Engineer: The target is the universal stress protein UspA-like protein from Cyanophyceae: MFQKILVAIDDSELSRTIFERSLTLAKADRSELMLIHVLTMLDDFYPGDTFIGIPASAMRIYAEKLEKREQAGIEKLRLLESEATAAGVVTKFTQNIGDPGKMICEVAKTWNANLVVIGRRGLSGLSELFSGSVSNYVLHHSPCDVLTIQGIARTVPQPEPPKIVACAT

The starting minibinder is: GKKRKLQIEMPIEEVESIIFKFLRRLLQSMDDPILSVNGEKVDSIPEIREHYSPLVDIEVKSKDQTYLIRLILYEEEN

Computed backbone of the complex, before any changes:
């Protein structure tokens, strides 16, 4: 049914679920996978349209962090690609730099994806690709079908049942 | 379309190792970007050296994004 599946990957725990479900689907349909990670830049450097001065040392630290995030993303993509290939699924990956929703949609278009798989909400707090704004953009601009996967909170306890309060009258 | 503005005080000798690397990644992230220095279009990142001054305004612009980087350049004292 789906021959080319584009799978969004970031550092969140939801990405493992997204990958595993996409791999299961790809085995069943004999699909190709493309794994995409989008590296964002300058997320919090610009609080508005006013120039904010920073020293060279802050820019050096930012550049080093960006390089480390880039390398960590590539390493994760290579590991997941190796897992999928070992499971018999033709897989490749790409890392793009820029706006996550736009890059996902552009890669889906240029690769001729039949399905885009993305998370709807990240529950761990460090999801670059699974915010409401990113998933909303992808749902509105994707050139193909979209499967959204919602995270399950693994450590959230069940709420206690409400107490029953008897009323006399 | 976001506009992003950043000002950096930096010694001239660090521009290539930090700013050019950052610009290369930024250009990769944008669709058909136009690079300008002090209002003049340049065709490549190394061309920026020809425009060094105590204040250098770098603009990277695409259809829906604009990045403005202001460098306040100085020479380190001996």
């Amino acid at each position: 049914m789906f021959q080319k599946i584009l799978v969004a990957i970031d550092d969140s725990e939801l990405s493992r679920t997204i990958f595993e479900r996409s791999l299961t689907l790809a085995k069943a349909d004999r699909s190709e996978l493309m794994l995409i990670h989008v590296l964002t830049m300058l997320d919090d450097f610009y609080p508005g349209d006013t120039f904010i001065g920073i020293p060279a040392s802050a820019m050096r630290i930012y550049a080093e962090k960006l390089e480390k995030r880039e390398q960590a993303g590539i390493e994760k993509l290579r590991l997941l690609e190796s897992e999928a290939t070992a499971a018999g699924v033709v897989t490749k990956f790409t890392q793009n730099i820029g706006d996550p929703g736009k890059m996902i949609c552009e890669v889906a278009k240029t690769w001729n994806a039949n399905l885009v798989v993305i998370g709807r909400r990240g529950l761990s707090g460090l999801s670059e690709l699974f915010s409401g704004s990113v998933s909303n953009y992808v749902l509105h601009h994707s050139p193909c079908d979209v499967l959204t996967i919602q995270g399950i909170a693994r450590t959230v306890p069940q709420p206690e049942p409400p107490k029953i309060v008897a009323c006399a009258t | 379309g976001k506009k992003r503005k950043l000002q950096i005080e930096m010694p001239i000798e660090e521009v290539e190792s930090i700013i050019f690397k950052f610009l290369r990644r930024l250009l990769q992230s944008m669709d058909d970007p136009i690079l300008s220095v002090n209002g003049e279009k340049v065709d490549s990142i190394p061309e920026i050296r020809e425009h060094y001054s105590p204040l250098v305004d770098i603009e990277v612009k695409s259809k829906d994004q604009t990045y403005l980087i202001r460098l306040i350049l100085y020479e380190e004292e001996n």

Analyst: The structures and the changes in binding are all predictions, not measurements.

Engineer: The first design swaps binder Val42 to Ile, at a loop position with no lasting target contact. What happens?

Analyst: Predicted binding is stronger, so this becomes the reference, the design that further swaps build on and are compared with. Ile42 makes no steady contact either, which leaves the gain unexplained.

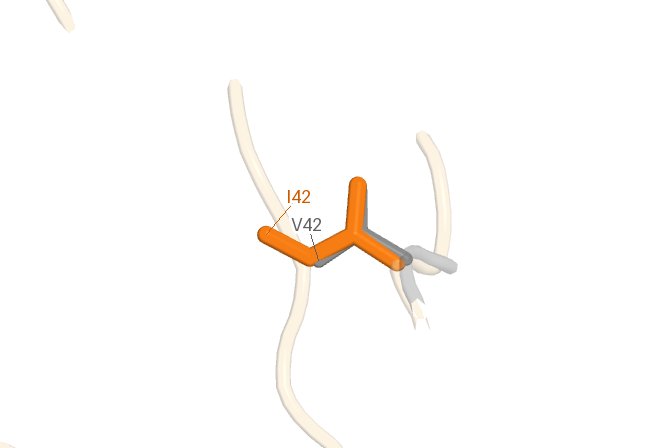
Binder Val42 to Ile, with the old side chain gray and the new orange; target residues, blue in close-ups, are too distant to appear. The close-ups each come from a single predicted structure, whose polar contacts are dashed; the text counts only contacts that most of the models share.

Engineer: What about Arg4 to Glu, in the binder's first strand? The arginine rests against target Tyr46.

Analyst: The modelled interface deteriorates, and the reference stands. The binder cannot be placed reliably. A negative charge may be unwelcome near target Asp43.

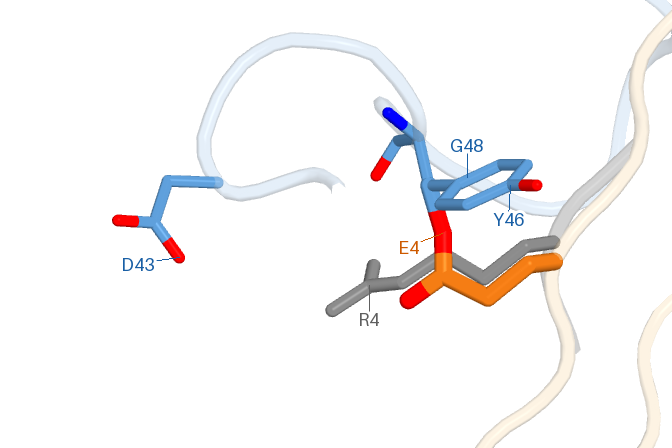
Binder Arg4 to Glu, with target Asp43, Tyr46 and Gly48.

Engineer: Next come binder Met10 to Ile and Ser29 to Phe. The methionine touches target Ala56 and Met59, the serine target Ile97.

Analyst: Predicted binding is weaker, so neither is kept. The pose is uncertain. Branched isoleucine or bulky phenylalanine might fit poorly, but their effects cannot be separated.

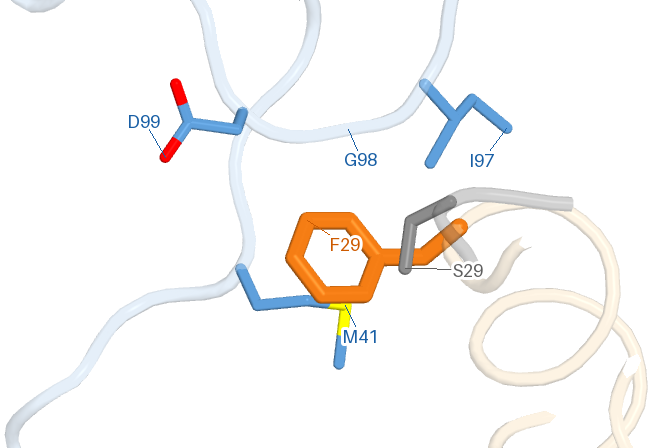
Binder Ser29 to Phe, with target Met41, Ile97 and Gly98.

Engineer: And binder Leu6 to Phe with Glu14 to Leu? Leu6 sits against target Phe45, Tyr46 and Ile54, while Glu14 forms a salt bridge with target Arg60.

Analyst: The modelled interface deteriorates sharply, and both are dropped. No dependable arrangement emerges. The ring may crowd its hydrophobic neighbours, and leucine cannot supply a salt bridge.

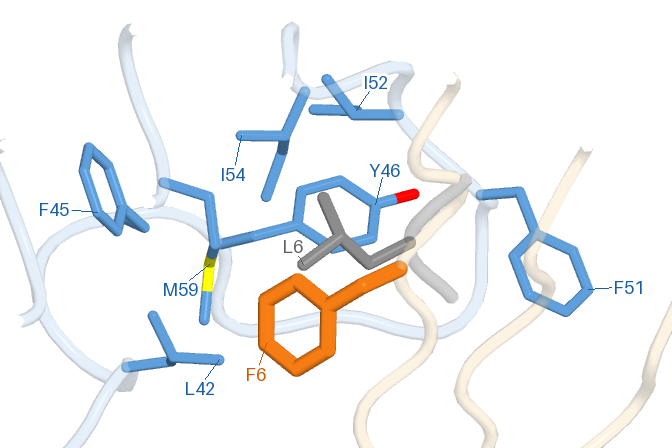
Binder Leu6 to Phe, with target Phe45, Tyr46 and Ile54.

Engineer: Suppose binder Leu6 to Ser, in that same patch, comes with Gln7 to Ile. The glutamine lies on target Phe51 and pairs its backbone with target Ile52 and Ile54.

Analyst: Predicted binding is far weaker, so the reference stays. The binder's placement is unresolved. Small, polar serine plausibly leaves the patch uncovered, though isoleucine may contribute to the loss.

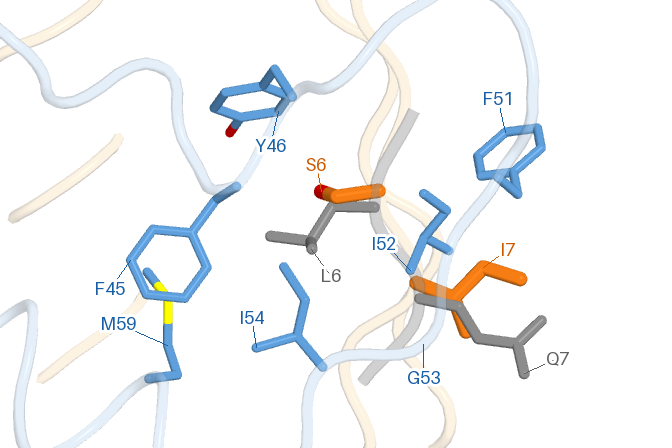
Binder Leu6 to Ser and Gln7 to Ile, with target Phe45, Tyr46, Phe51 and Ile54.

Engineer: How about binder Glu9 to Asp and Arg25 to Tyr? Glu9 has a backbone hydrogen bond with target Ala56. Arg25, in the first helix, touches target Met41, Leu66, Glu67 and Ile97 and forms a salt bridge with Glu70.

Analyst: The modelled interface improves greatly, and both swaps enter the reference. Tyr25 keeps those neighbours, adds target Leu39 and hydrogen-bonds to Glu70, while Asp9 only grazes target Ile54 and Ala56. Binder Ile8, Lys21 and Ser29 also gain packing. Tyrosine probably suits a hydrophobic patch with an acidic rim, although neither swap is tested alone.

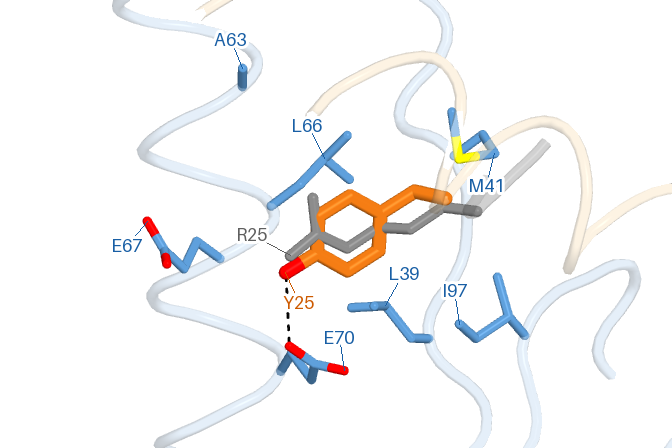
Binder Arg25 to Tyr, with target Leu39, Met41, Leu66, Glu70 and Ile97.

Engineer: Now take binder Ile8 to Val and Arg70 to Gln. Ile8 meets target Ile54, Ala56 and Met59, and Arg70, in the fourth strand, meets target Phe51.

Analyst: This design has weaker predicted binding and is set aside. Val8 no longer reaches target Ala56, and Gln70 has no stable contact. The first strand gains backbone hydrogen bonds but loses packing on target Phe45 and Phe51, suggesting that the shorter side chains cover too little surface.

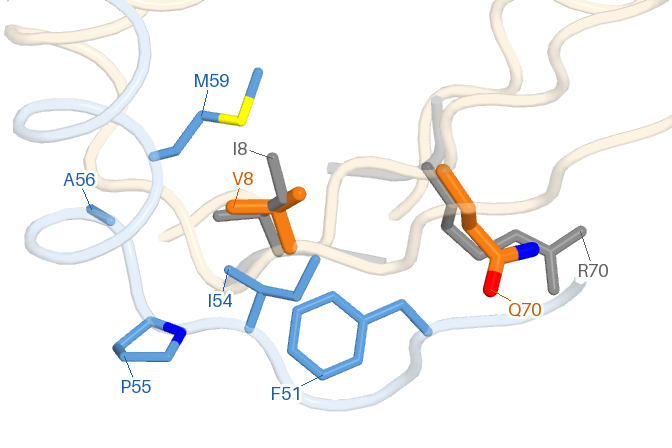
Binder Ile8 to Val and Arg70 to Gln, with target Phe51, Ile54, Ala56 and Met59.

Engineer: What do binder Gln7 to Asp and Glu14 to Asp do? The glutamine has its backbone pairing and its contact with target Phe51, the glutamate its bridge to target Arg60.

Analyst: They make predicted binding much weaker, and neither carries forward. Asp14 keeps the bridge. Asp7 makes backbone hydrogen bonds but stops packing against target Phe51, and binder Leu6, Ile8 and Leu26 lose contacts too. Reduced nonpolar contact is a likely cause.

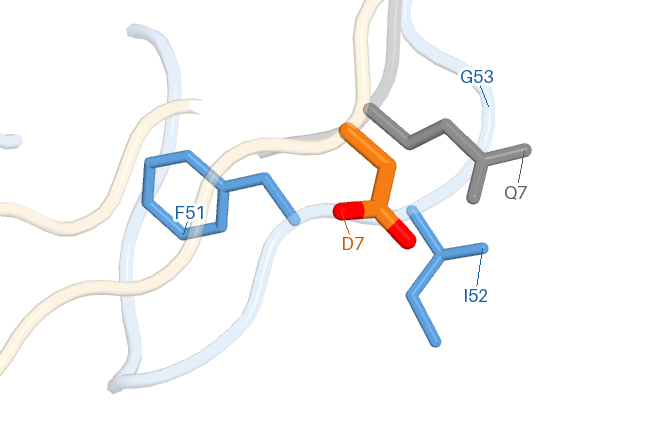
Binder Gln7 to Asp, with target Phe51, Ile52 and Gly53.

Engineer: And binder Ile18 to Phe alone? This helix residue lies against target Met59 and Arg60.

Analyst: The modelled interface deteriorates severely, so isoleucine stays. There is no trustworthy pose, but the ring is probably too large for the space between the two helices.

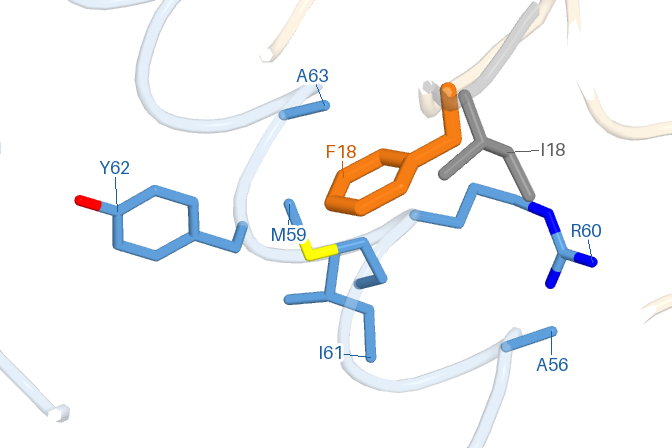
Binder Ile18 to Phe, laid onto the earlier design's pose, with target Met59, Arg60 and Ala63.

Engineer: Another design has binder Ser17 to Asp, in the first helix, and Ser53 to Gly, in a loop. Neither serine touches the target consistently.

Analyst: Predicted binding is stronger, making this the reference. Asp17 just brushes target Arg60, Gly53 has no steady contact, and binder Arg4 gains packing on target Pro47. Attraction between the aspartate and Arg60 may help, though an indirect effect of glycine is possible.

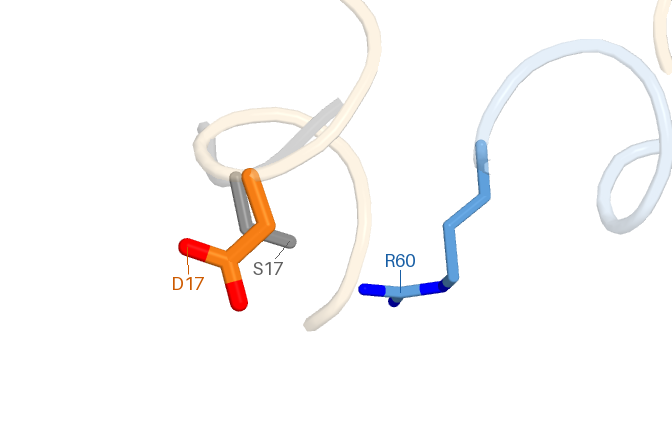
Binder Ser17 to Asp, with target Arg60.

Engineer: What of binder Lys5 to Tyr with Ile18 to Thr? Lys5 runs along target Asp49, Thr50 and Phe51, hydrogen-bonding to the backbone of Asp49 and Ile52. Ile18 touches target Met59 and Arg60.

Analyst: Predicted binding is essentially unchanged, and the reference holds. Tyr5 adds target Gly48 but loses the hydrogen bond to Asp49, while Thr18 gives up target Met59. The gains and losses may cancel.

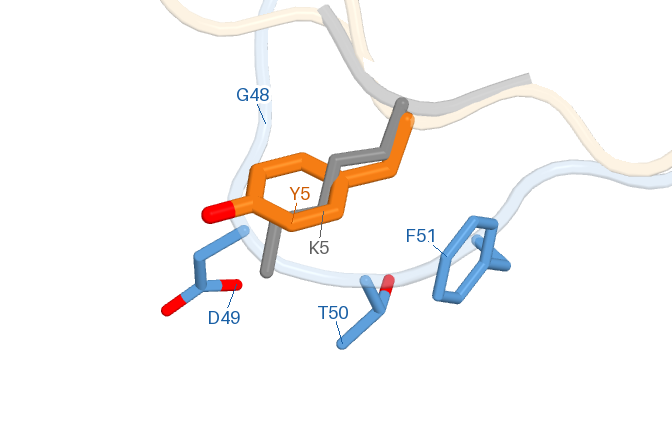
Binder Lys5 to Tyr, with target Gly48, Asp49, Thr50 and Phe51.

Engineer: How does binder Arg4 to Lys fare? The arginine now forms a salt bridge with target Asp43, hydrogen-bonds to the backbone of Phe45, and leans on Phe45 and Pro47.

Analyst: The modelled interface deteriorates, so arginine remains. Lysine keeps the bridge and touches target Tyr46, but loses the other contacts, and binder Lys3 loses its backbone bond to target Gly48. Charge alone seems insufficient without arginine's broad, hydrogen-bonding tip.

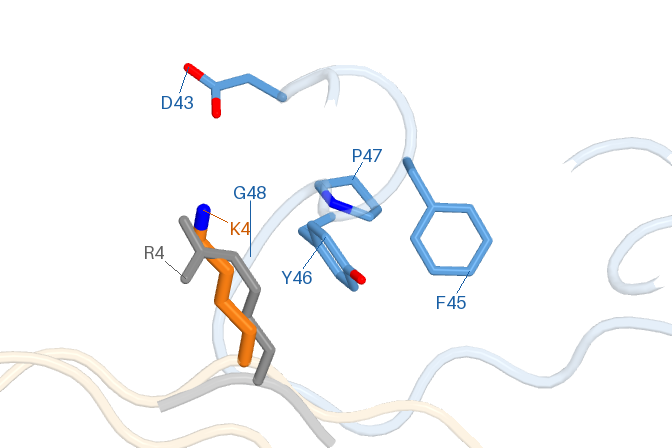
Binder Arg4 to Lys, with target Asp43, Phe45, Tyr46 and Pro47.

Engineer: Consider Tyr67 to Phe and Leu68 to Lys, in the binder's fourth strand. The tyrosine hardly reaches target Phe45, and the leucine rests on target Phe51.

Analyst: The modelled interface improves, and the reference takes both. Phe67 settles against target Leu42 and Phe45, while Lys68 retains the contact with Phe51. Binder Arg4 and Met30 also reach target Leu42, though binder Tyr25 loses target Glu67. Removing the hydroxyl may let the ring sit closer to this nonpolar surface.

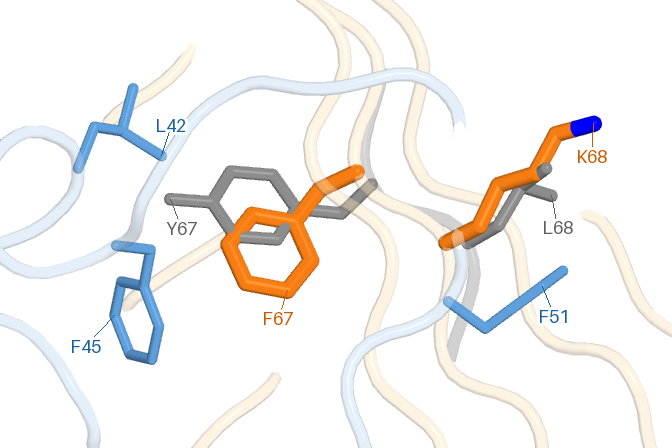
Binder Tyr67 to Phe and Leu68 to Lys, with target Leu42, Phe45 and Phe51.

Engineer: And binder Lys5 to Gln with Lys21 to Tyr? Lys5 still lines the target loop from Asp49 to Ile52. Lys21 touches target Ala63 and forms a salt bridge with Glu67.

Analyst: Predicted binding comes out weaker, so both lysines stay. Gln5 adds a hydrogen bond to target Gly48 but loses packing on Asp49, and Tyr21 replaces the salt bridge with a hydrogen bond. Losing positive charge beside these acidic target residues may be the cost.

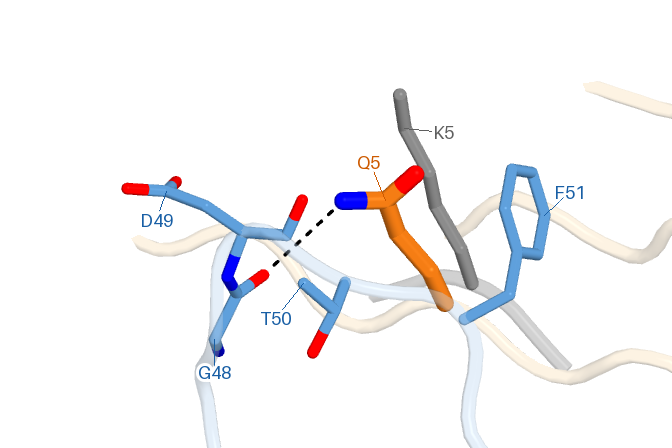
Binder Lys5 to Gln, with target Gly48, Asp49, Thr50 and Phe51.

Engineer: What follows from binder Arg24 to Met and Phe67 to Tyr? The arginine only skims target Glu70, and the phenylalanine contacts target Leu42 and Phe45.

Analyst: Predicted binding is far weaker, and both are discarded. Neither new residue holds a target contact, binder Arg4 loses target Leu42, and binder Lys3 loses target Gly48. This again suggests that a hydroxyl is unwelcome at binder position 67, though the methionine could share responsibility.

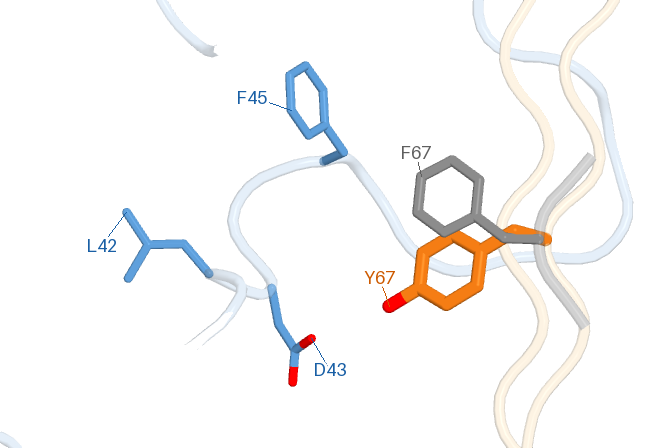
Binder Phe67 to Tyr, with target Leu42, Asp43 and Phe45.

Engineer: What about binder Arg4 to Ser and Glu14 to Arg? Arg4 engages target Leu42, Asp43, Phe45 and Pro47, and Glu14 pairs with target Arg60.

Analyst: The modelled interface deteriorates, leaving the reference in place. Ser4 scarcely meets target Phe45 and Tyr46, and Arg14 puts a like charge beside target Arg60. Lost contacts and repulsion probably outweigh gains elsewhere, including a salt bridge from binder Lys3 to target Asp49.

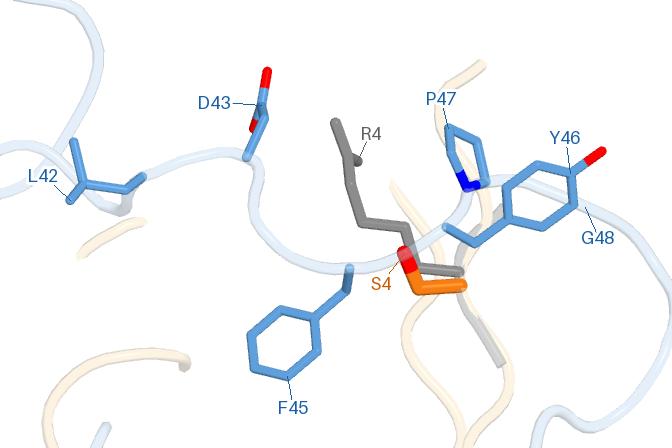
Binder Arg4 to Ser, with target Leu42, Asp43, Phe45 and Pro47.

Engineer: Which design is best overall?

Analyst: The one carrying Glu9 to Asp, Ser17 to Asp, Arg25 to Tyr, Val42 to Ile, Ser53 to Gly, Tyr67 to Phe and Leu68 to Lys. Its interface is confidently modelled, and its predicted binding is far stronger than at the start.

Its sequence is: GKKRKLQIDMPIEEVEDIIFKFLRYLLQSMDDPILSVNGEKIDSIPEIREHYGPLVDIEVKSKDQTFKIRLILYEEEN

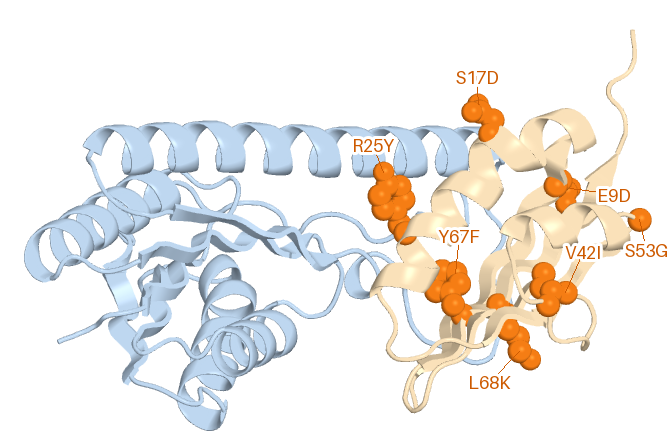
The whole final complex, with the target pale blue, the binder pale orange and side chains that differ from the start as orange spheres.

Engineer: So what does this target want from a binder?

Analyst: The predictions favor a first strand whose backbone pairs with the target loop from Gly48 to Ile54. On that strand, they favor arginine at position 4 for charge and hydrogen bonding, long side chains at 5 and 7 over target Phe51, and aliphatic Leu6 and Ile8.

On the binder's helix, they favor acids at 14 and 17 facing target Arg60, compact Ile18, Lys21 opposite target Glu67, and Tyr25 in the hydrophobic patch beside target Glu70. Binder Phe22, never varied, sits among target Met41, Phe45, Met59 and Tyr62. On the fourth strand, they favor Phe67 against target Leu42 and Phe45, with binder Lys68 and Arg70 reaching target Phe51.

They disfavor replacing binder Arg4 or putting phenylalanine at 18. Less certainly, because the swaps come in pairs, they also disfavor phenylalanine or serine at 6, shorter side chains at 7 and 8, positive charge at 14, and tyrosine at 67.